Side-chain swaps in an antibody Fv against NAD(P)H-dependent oxidoreductase subunit E

The target was NAD(P)H-dependent oxidoreductase subunit E from Gammaproteobacteria: MTRDEARNAEHEAAGVALARLRDGAGLRELTCAVQQALGYIPPHVVPLLAATAKVERPEVFELIATNPAFSFTPAGRHRIAICLGRNCTARGAGALAGAARRALSLDFFQTTPDRLMRLEPFYCFGKCAQGPNVRIDSSIHGSMTESRLLNLLDDLRKTA

The starting Fv, numbered sequentially along each chain, was: VH: EVKLVESGGGLVQPGGSRKLSCAASGFTLEKNIMAWVRQAPGKGPEWVAFIIVKQNVKYYADTVTGRFTISRENAKNTLYLEMSSLRSEDTAMYYCARISFGKGSAFLFDYWGQGTSVTVSS VL: DVVMTQTPLSLPVSLGDQASISCRSSQSLLLIEGRSALHWYLQKPGQSPKLLIYKASNRLSGVPDRFSGSGSGTDFTLKISRVEAEDLGVYFCSQGLDVHLTFGGGTKLEIK

Predicted complex (target, then binder):
């Protein structure tokens, strides 16, 4: 599938999701429908949202950029969070984050193209003595090393 | 007072690399859409990259895709443009600019830095 | 992308003259609110561009009233009623309908 075909398919799917809502549905409700249908809000769908909600495009951008329910990027099946709290940073979390970025070819708040993994920061509050901490989905892994992190990421790839 | 100060330009051979910085003051990058805009001599401005900073969502002009990377460091309130595989047509003044999106009904560049010059010469 | 076309490329004037600069977009810039997402910038020599007029006709604070913008949809004009030396430089139109902001090629306002 070409980039243009994928973009057209997303635009059409957003249109279908919006058509299911009542006339006069507000911007937030319309945006929720697109988020549910696509798993994110592609920026190229913003004009459709703006036209449907009868608001200008900057208002749509502001809603999506500031509301945690919405994202311009797809969510990952697995969320990989590196603790960047002060104590974890002192214990080498910066190097750990660098290794994660290289291994996934991501920056923070990005998701792999196959939507398997999303990379994020977090702050572990009260668990710093076991740092550096990494959270994978709901599980926190203390005393993390670069090699152990890479092995965990490889395990996630194998079980996909 | 909003201020944007670019640095890191200079003379580069074709195929070379350069990293530009933009130090922001008077506002926080995190709540904004920030851009790198270039202007070749005698030409109009051309956006090359923008970033929706809070979500780290990045977009590139077709002319630079795969060669340029926009990024930011929120703790330093600093925007970056990493340029690789530079070509002579990348020669331009490079500006850091802020896109206004929360006031009014249209996008615009409300603040620009003074620019840093990049010359790609064989 | 929205293509912006400016004419003329160069506009020689004498001080005190009226100047008129045209801008055309490849797509309508009309906003739902009724104004158009067309902006004018001035770049003085050695400086970065600075916003003068937003949404076709709205002067930014501090811009003299000798500057006026008009037009809607796809065709726009910037007029300077009595050109002063501080008005010299390159004028750019820009569209703001889409976040992928695009500019015209510029019009250099210069002394004959």
């Amino acid at each position: 599938m070409t980039r243009d075909e994928a973009r057209n398919a997303e635009h059409e799917a957003a249109g279908v999701a919006l058509a299911r809502l009542r006339d006069g549905a507000g911007l937030r409700e319309l945006t929720c429908a697109v988020q549910q249908a696509l798993g994110y809000i592609p920026p190229h769908v913003v004009p459709l949202l703006a036209a449907t909600a009868k608001v200008e495009r900057p208002e749509v951008f502001e809603l999506i950029a500031t509301n945690p329910a919405f994202s311009f990027t797809p969510a990952g099946r697995h969320r990989i969070a590196i603790c960047l709290g002060r104590n974890c940073t002192a214990r080498g979390a910066g190097a750990l984050a660098g290794a994660a970025r290289r291994a996934l070819s991501l920056d923070f708040f990005q998701t792999t193209p196959d939507r398997l993994m999303r990379l994020e920061p977090f702050y572990c509050f009260g668990k710093c003595a076991q740092g550096p901490n990494v959270r994978i989905d709901s599980s926190i892994h203390g005393s993390m090393t670069e090699s152990r992190l890479l092995n965990l990421l490889d395990d996630l790839r194998k079980t996909a | 007072e909003v201020k944007l100060v670019e640095s890191g330009g200079g003379l580069v051979q074709p195929g070379g690399s350069r990293k530009l910085s933009c130090a922001a003051s008077g506002f926080t990058l995190e709540k904004n859409i920030m851009a790198w805009v270039r202007q070749a001599p005698g030409k109009g401005p051309e956006w090359v990259a923008f970033i929706i900073v809070k979500q780290n969502v990045k977009y590139y002009a077709d002319t630079v895709t795969g060669r340029f990377t926009i990024s930011r460091e929120n703790a330093k309130n600093t925007l970056y443009l990493e340029m690789s595989s530079l070509r002579s047509e990348d020669t331009a003044m490079y500006y850091c600019a802020r896109i206004s999106f929360g006031k009014g009904s249209a996008f615009l560049f409300d603040y620009w830095g003074q620019g840093t010059s990049v010359t790609v010469s064989s | 992308d929205v293509v912006m076309t400016q004419t003329p490329l160069s506009l020689p004037v004498s001080l005190g003259d009226q100047a008129s600069i045209s801008c055309r977009s490849s797509q309508s810039l009309l906003l739902i609110e009724g104004r158009s997402a067309l902006h004018w910038y001035l770049q003085k020599p050695g400086q970065s561009p600075k916003l003068l007029i937003y949404k076709a006709s709205n002067r930014l604070s501090g811009v003299p009233d000798r500057f006026s913008g008009s037009g809607s949809g796809t065709d726009f004009t910037l007029k300077i009623s009595r050109v002063e030396a501080e008005d010299l430089g390159v004028y750019f139109c820009s569209q703001g309908l889409d976040v992928h902001l695009t500019f015209g090629g510029g019009t250099k306002l210069e002394i004959k």

All structures and effects on binding were computed, not measured, and may be mistaken.

1. Swapping VH tyrosine 59 to methionine, in CDR-H2, improved predicted binding. The starting Fv could not be placed reliably on the target, whereas the mutant could, with Met59 just grazing target Pro43. A flexible side chain may have been easier to accommodate than a rigid ring, but so faint a contact did not explain the gain. This mutant became the reference.

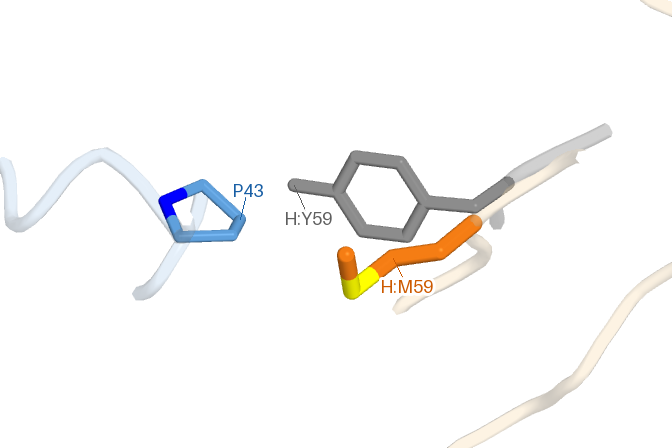
VH tyrosine 59 to methionine beside target Pro43, with the old side chain in gray, the new in orange and the target in blue. Only one of the repeated predictions is pictured each time, with dashes for its possible hydrogen bonds; the description keeps to bonds found in a majority of the models.

2. VH asparagine 56 to phenylalanine, also in CDR-H2, was predicted to be neutral. Asn56 had hydrogen-bonded to the backbone of target Phe108, while the new ring lay against target Phe108 and Phe109. Aromatic packing apparently just compensated for the lost bond, and the reference kept Asn56.

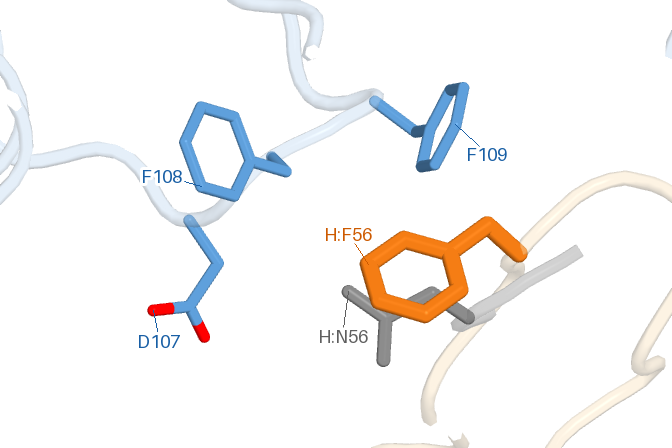
VH asparagine 56 to phenylalanine, with target Asp107, Phe108 and Phe109.

3. With VL leucine 97 to glycine, in CDR-L3, computed binding went down. Leucine had rested against target Arg57, which glycine scarcely reached. Removing the side chain probably cost packing and may have loosened the loop. Leu97 was retained.

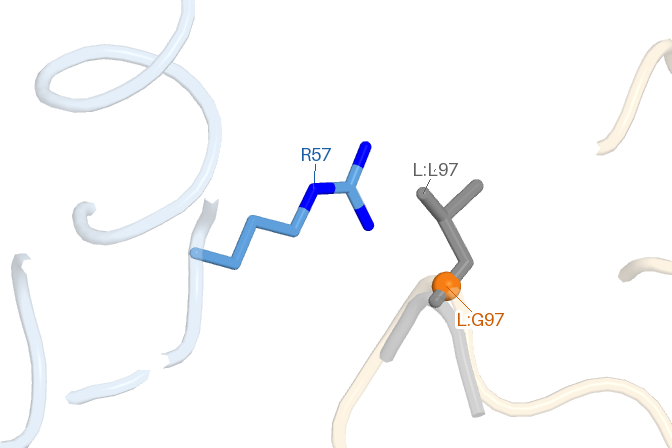
VL leucine 97 to glycine, with target Arg57.

4. VH phenylalanine 107 to tyrosine, in CDR-H3, gave lower predicted affinity. Phe107 had nestled against target Arg57, Pro58 and Phe61, but the mutant had no dependable binding mode. The added hydroxyl may have been hard to bury beside proline and phenylalanine rings. The swap was discarded.

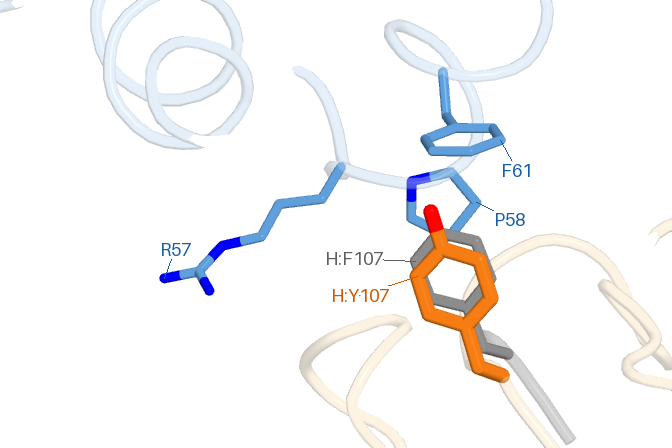
VH phenylalanine 107 to tyrosine, with target Arg57, Pro58 and Phe61.

5. Two CDR-H3 swaps, VH phenylalanine 101 to leucine and phenylalanine 107 to threonine, were together predicted to stabilize the complex. Leu101 still met target Pro58 and Glu62 but no longer Phe61, and Thr107 retained only Pro58. Elsewhere, VH Asn56 gained packing with target Phe109, as did VL Asp98 with target Arg57, while VL Glu33 lost a backbone hydrogen bond to target Glu56. A less bulky CDR-H3 may have let neighbouring loops settle closer, although neither swap could be credited alone. Both entered the reference.

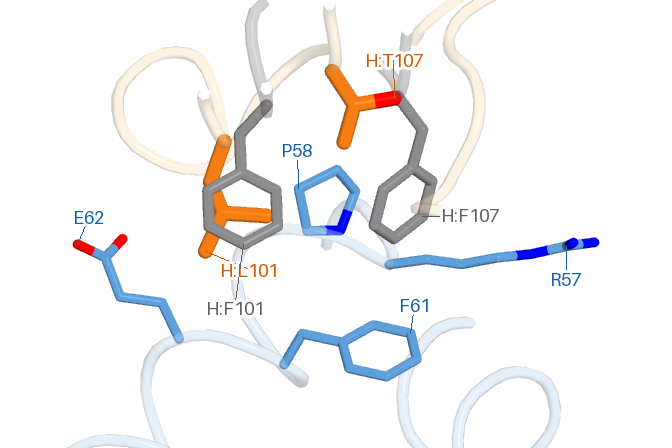
VH phenylalanine 101 to leucine and phenylalanine 107 to threonine, with target Arg57, Pro58, Phe61 and Glu62.

6. Combining VL isoleucine 32 to threonine (CDR-L1) with VL leucine 97 to isoleucine (CDR-L3) reduced predicted binding. Thr32 kept the backbone hydrogen bond to target Glu56 and formed another bond to it, but surrendered isoleucine's packing along target Lys54, Val55 and Glu56. VL position 97 was marginal to the interface before and after. VH Ile52 and Met59 gained contact with target Ala65 and Phe61, respectively, while VH Thr107 lost target Pro58. The new polar bond may not have repaid the lost packing, though the swaps were not separated. Neither was kept.

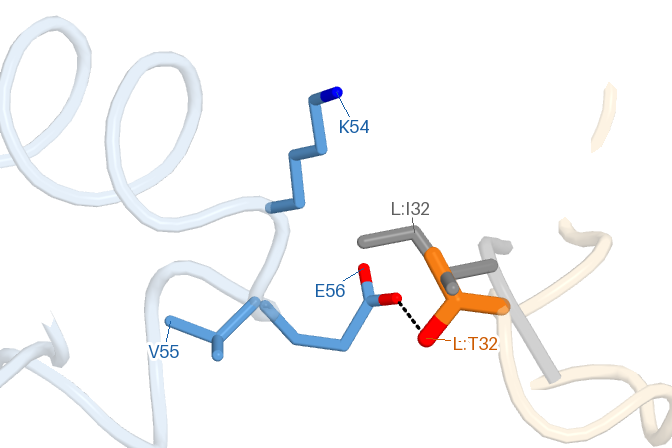
VL isoleucine 32 to threonine, with target Lys54, Val55 and Glu56.

7. VH threonine 107 to leucine, in CDR-H3, was predicted to be strongly deleterious. Threonine had sat against target Pro58; with leucine, no convincing complex emerged. Bulk alone was an incomplete explanation, since the larger phenylalanine had fitted here alongside VH Phe101. Side-chain shape and the surrounding loop probably both mattered. Thr107 stayed.

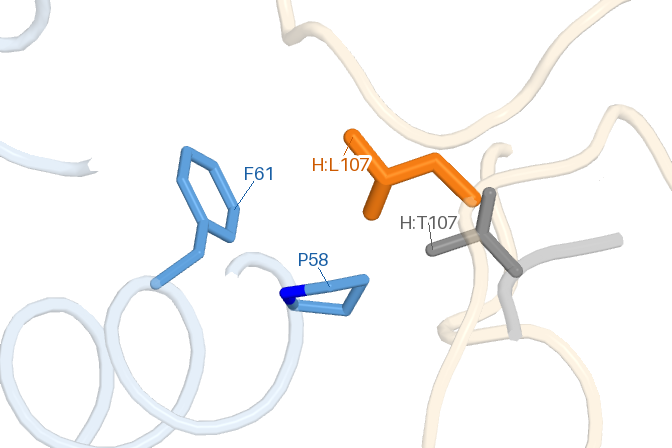
VH threonine 107 to leucine, with target Pro58 and Phe61.

8. When VH lysine 103 to tyrosine was paired with VH glycine 104 to alanine in CDR-H3, computed binding went down sharply. Lys103 had only brushed target Glu62, but Gly104 had made a backbone-to-backbone hydrogen bond with target Glu59. The mutant's placement was uncertain. Glycine permits close approaches and backbone angles that alanine disfavours, making its loss a plausible cause, although the tyrosine could also have been responsible. Both swaps were dropped.

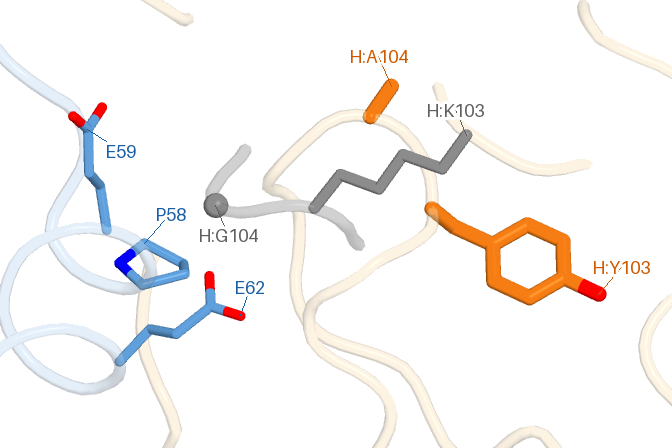
VH lysine 103 to tyrosine and glycine 104 to alanine, laid onto the reference pose, with target Pro58, Glu59 and Glu62.

9. VH serine 105 to threonine, in CDR-H3, left predicted binding unchanged. Both residues merely skimmed target Glu56 and Pro58, so the extra methyl group seemed to find little to grip or disturb. The reference retained serine.

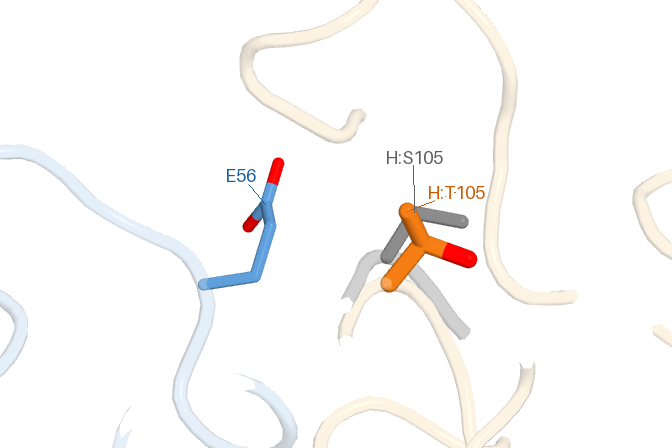
VH serine 105 to threonine, with target Glu56.

10. The mutant carrying VH valine 53 to glycine (CDR-H2) and VH serine 105 to lysine (CDR-H3) had lower predicted affinity. Neither residue at position 53 engaged the target consistently, but Lys105 lay against target Glu56, and the Fv shifted. VH Gln55 lost hydrogen bonds to the backbones of target Ile64 and Phe72, and VH Thr107 left target Pro58. New contacts from VH Ile52, VL Glu33 and VL Leu97, to target Ala65, Glu56 and Arg57 respectively, apparently did not compensate. Either a looser CDR-H2 or the longer lysine could have driven the shift. The reference stood.

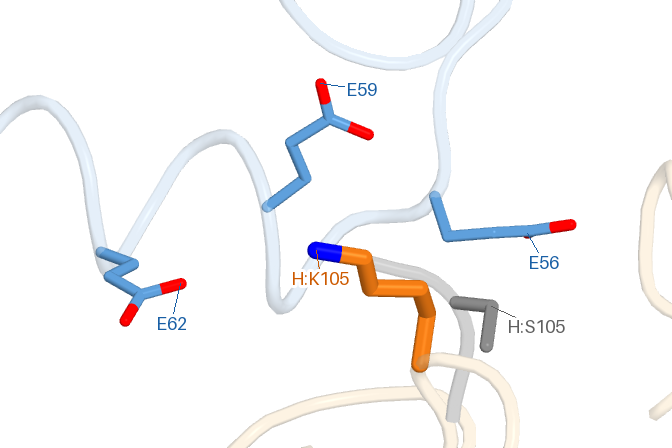
VH serine 105 to lysine, with target Glu56, Glu59 and Glu62.

11. VL leucine 31 to valine (CDR-L1), together with VL aspartate 98 to proline (CDR-L3), was predicted to destabilize the complex severely. Leu31 had leaned on target Glu56, and Asp98 had both packed against target Arg57 and formed a salt bridge with it. The mutant could not be positioned with confidence. Proline removed the negative charge and constrained the backbone, either of which could have contributed, but this pair alone could not apportion the loss. Neither swap was adopted.

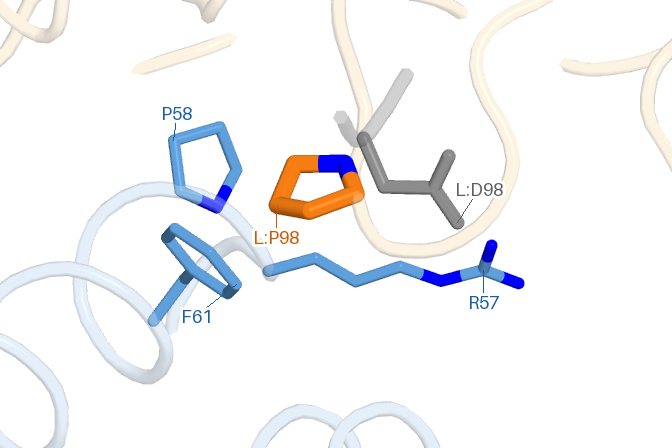
VL aspartate 98 to proline, with target Arg57, Pro58 and Phe61.

12. On its own, VL leucine 31 to valine reduced predicted binding. Valine still contacted target Glu56, but VH Thr107 lost its packing with target Pro58, suggesting that the shorter side chain altered how the Fv was seated. The loss was milder than in the preceding mutant, implying that the proline had added to the damage there. Leu31 was kept.

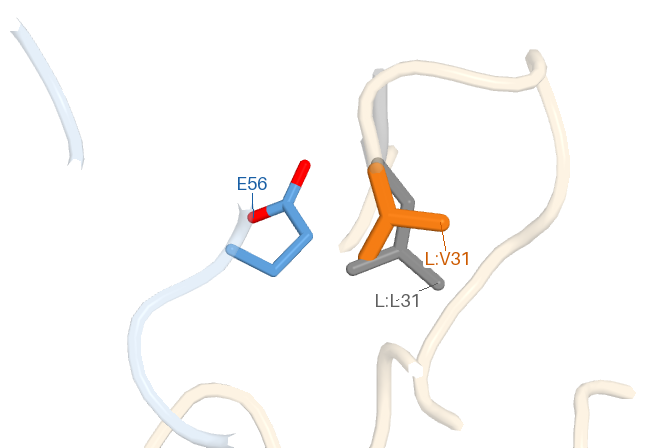
VL leucine 31 to valine, with target Glu56.

13. VH isoleucine 33 to phenylalanine, in CDR-H1, was predicted to be beneficial. Isoleucine had made no lasting contact, whereas the ring reached the helical target residues Phe61 and Ala65. VH Leu101 also gained packing with target Phe61, and VH Gly104 a backbone hydrogen bond to target Glu62. The larger side chain probably filled a gap over this nonpolar surface and helped seat CDR-H3. The mutant became the reference.

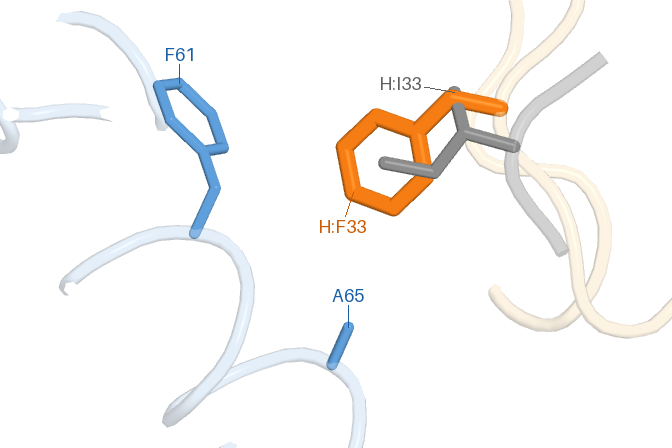
VH isoleucine 33 to phenylalanine, with target Phe61 and Ala65.

14. After VL alanine 37 to glycine, in CDR-L1, computed binding stayed about level. Neither residue made persistent contact with the target, which may explain the tolerance. VH Thr107 lost its packing with target Pro58 at no evident cost, so that contact alone was unlikely to account for earlier declines. Ala37 remained.

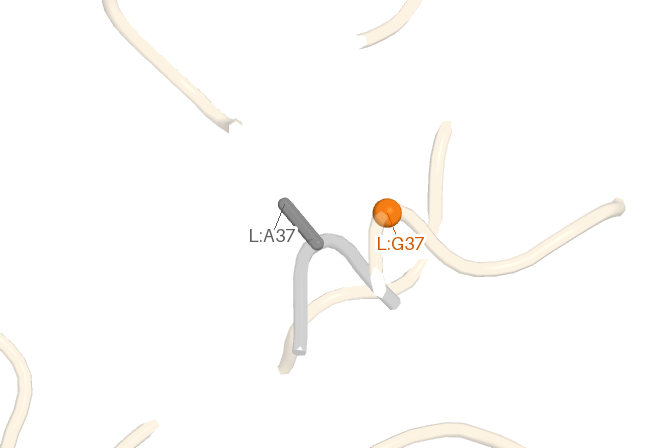
VL alanine 37 to glycine, with no target residue near enough to be drawn.

15. VH glutamine 55 to tyrosine, in CDR-H2, gave much higher predicted affinity. Glutamine had touched target Phe72 and hydrogen-bonded to its backbone. Tyrosine gave up that bond but spread across target Ser71, Phe72, Thr73 and Phe109, and made a backbone hydrogen bond to target Gln110. VH Phe33 also reached target Phe72, and VH Lys54 met target Phe109. The broad ring probably suited this site because it could span a target loop and the nearby strand. The swap was carried forward.

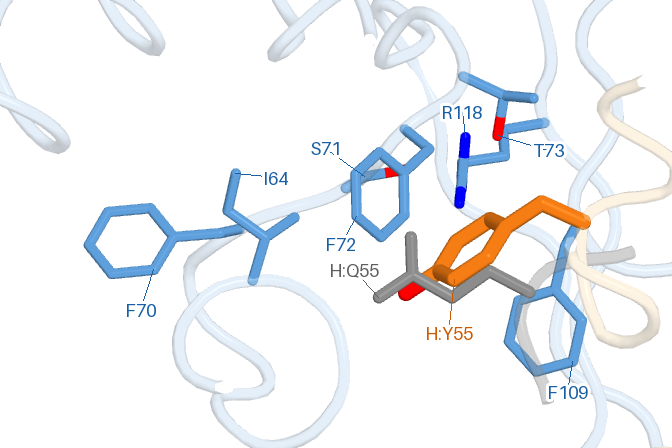
VH glutamine 55 to tyrosine, with target residues including Ser71, Phe72, Thr73 and Phe109.

This last mutant was the best design overall, with a confidently modelled interface and greatly improved predicted binding relative to the start. It carried VH Phe33, Tyr55, Met59, Leu101 and Thr107, with VL unaltered: VH: EVKLVESGGGLVQPGGSRKLSCAASGFTLEKNFMAWVRQAPGKGPEWVAFIIVKYNVKMYADTVTGRFTISRENAKNTLYLEMSSLRSEDTAMYYCARISLGKGSATLFDYWGQGTSVTVSS VL: DVVMTQTPLSLPVSLGDQASISCRSSQSLLLIEGRSALHWYLQKPGQSPKLLIYKASNRLSGVPDRFSGSGSGTDFTLKISRVEAEDLGVYFCSQGLDVHLTFGGGTKLEIK

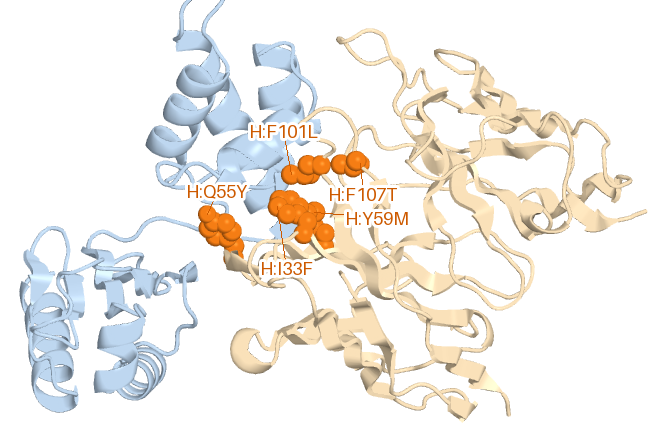
The whole final complex, with the target in pale blue, the Fv in pale orange and side chains differing from the start as orange spheres.

The predictions favoured aromatic side chains where the target offered nonpolar surface: VH Phe33 over target Phe61, Ala65 and Phe72, and VH Tyr55 across target Phe72 and Phe109. Aliphatic residues supported them, with VH Ile52 and Val57 at target Phe72 and VL Val99 at target Phe61. In CDR-H3, they favoured the compact VH Leu101 and Thr107 pair around target Pro58, with VH Gly104 bonding to the backbone of target Glu59. VL Leu31 and Ile32 supplied aliphatic packing along the target loop from Lys54 to Glu56. Complementary charges completed the interface, pairing VL Asp98 with target Arg57 and the untested VH framework residue Arg72 with target Asp107.

The predictions disfavoured tyrosine or leucine at VH 107, valine at VL 31 and glycine at VL 97. On the less direct evidence of paired swaps, they also argued against proline at VL 98, threonine at VL 32, replacing VH Lys103 and Gly104 together, and combining glycine at VH 53 with lysine at VH 105.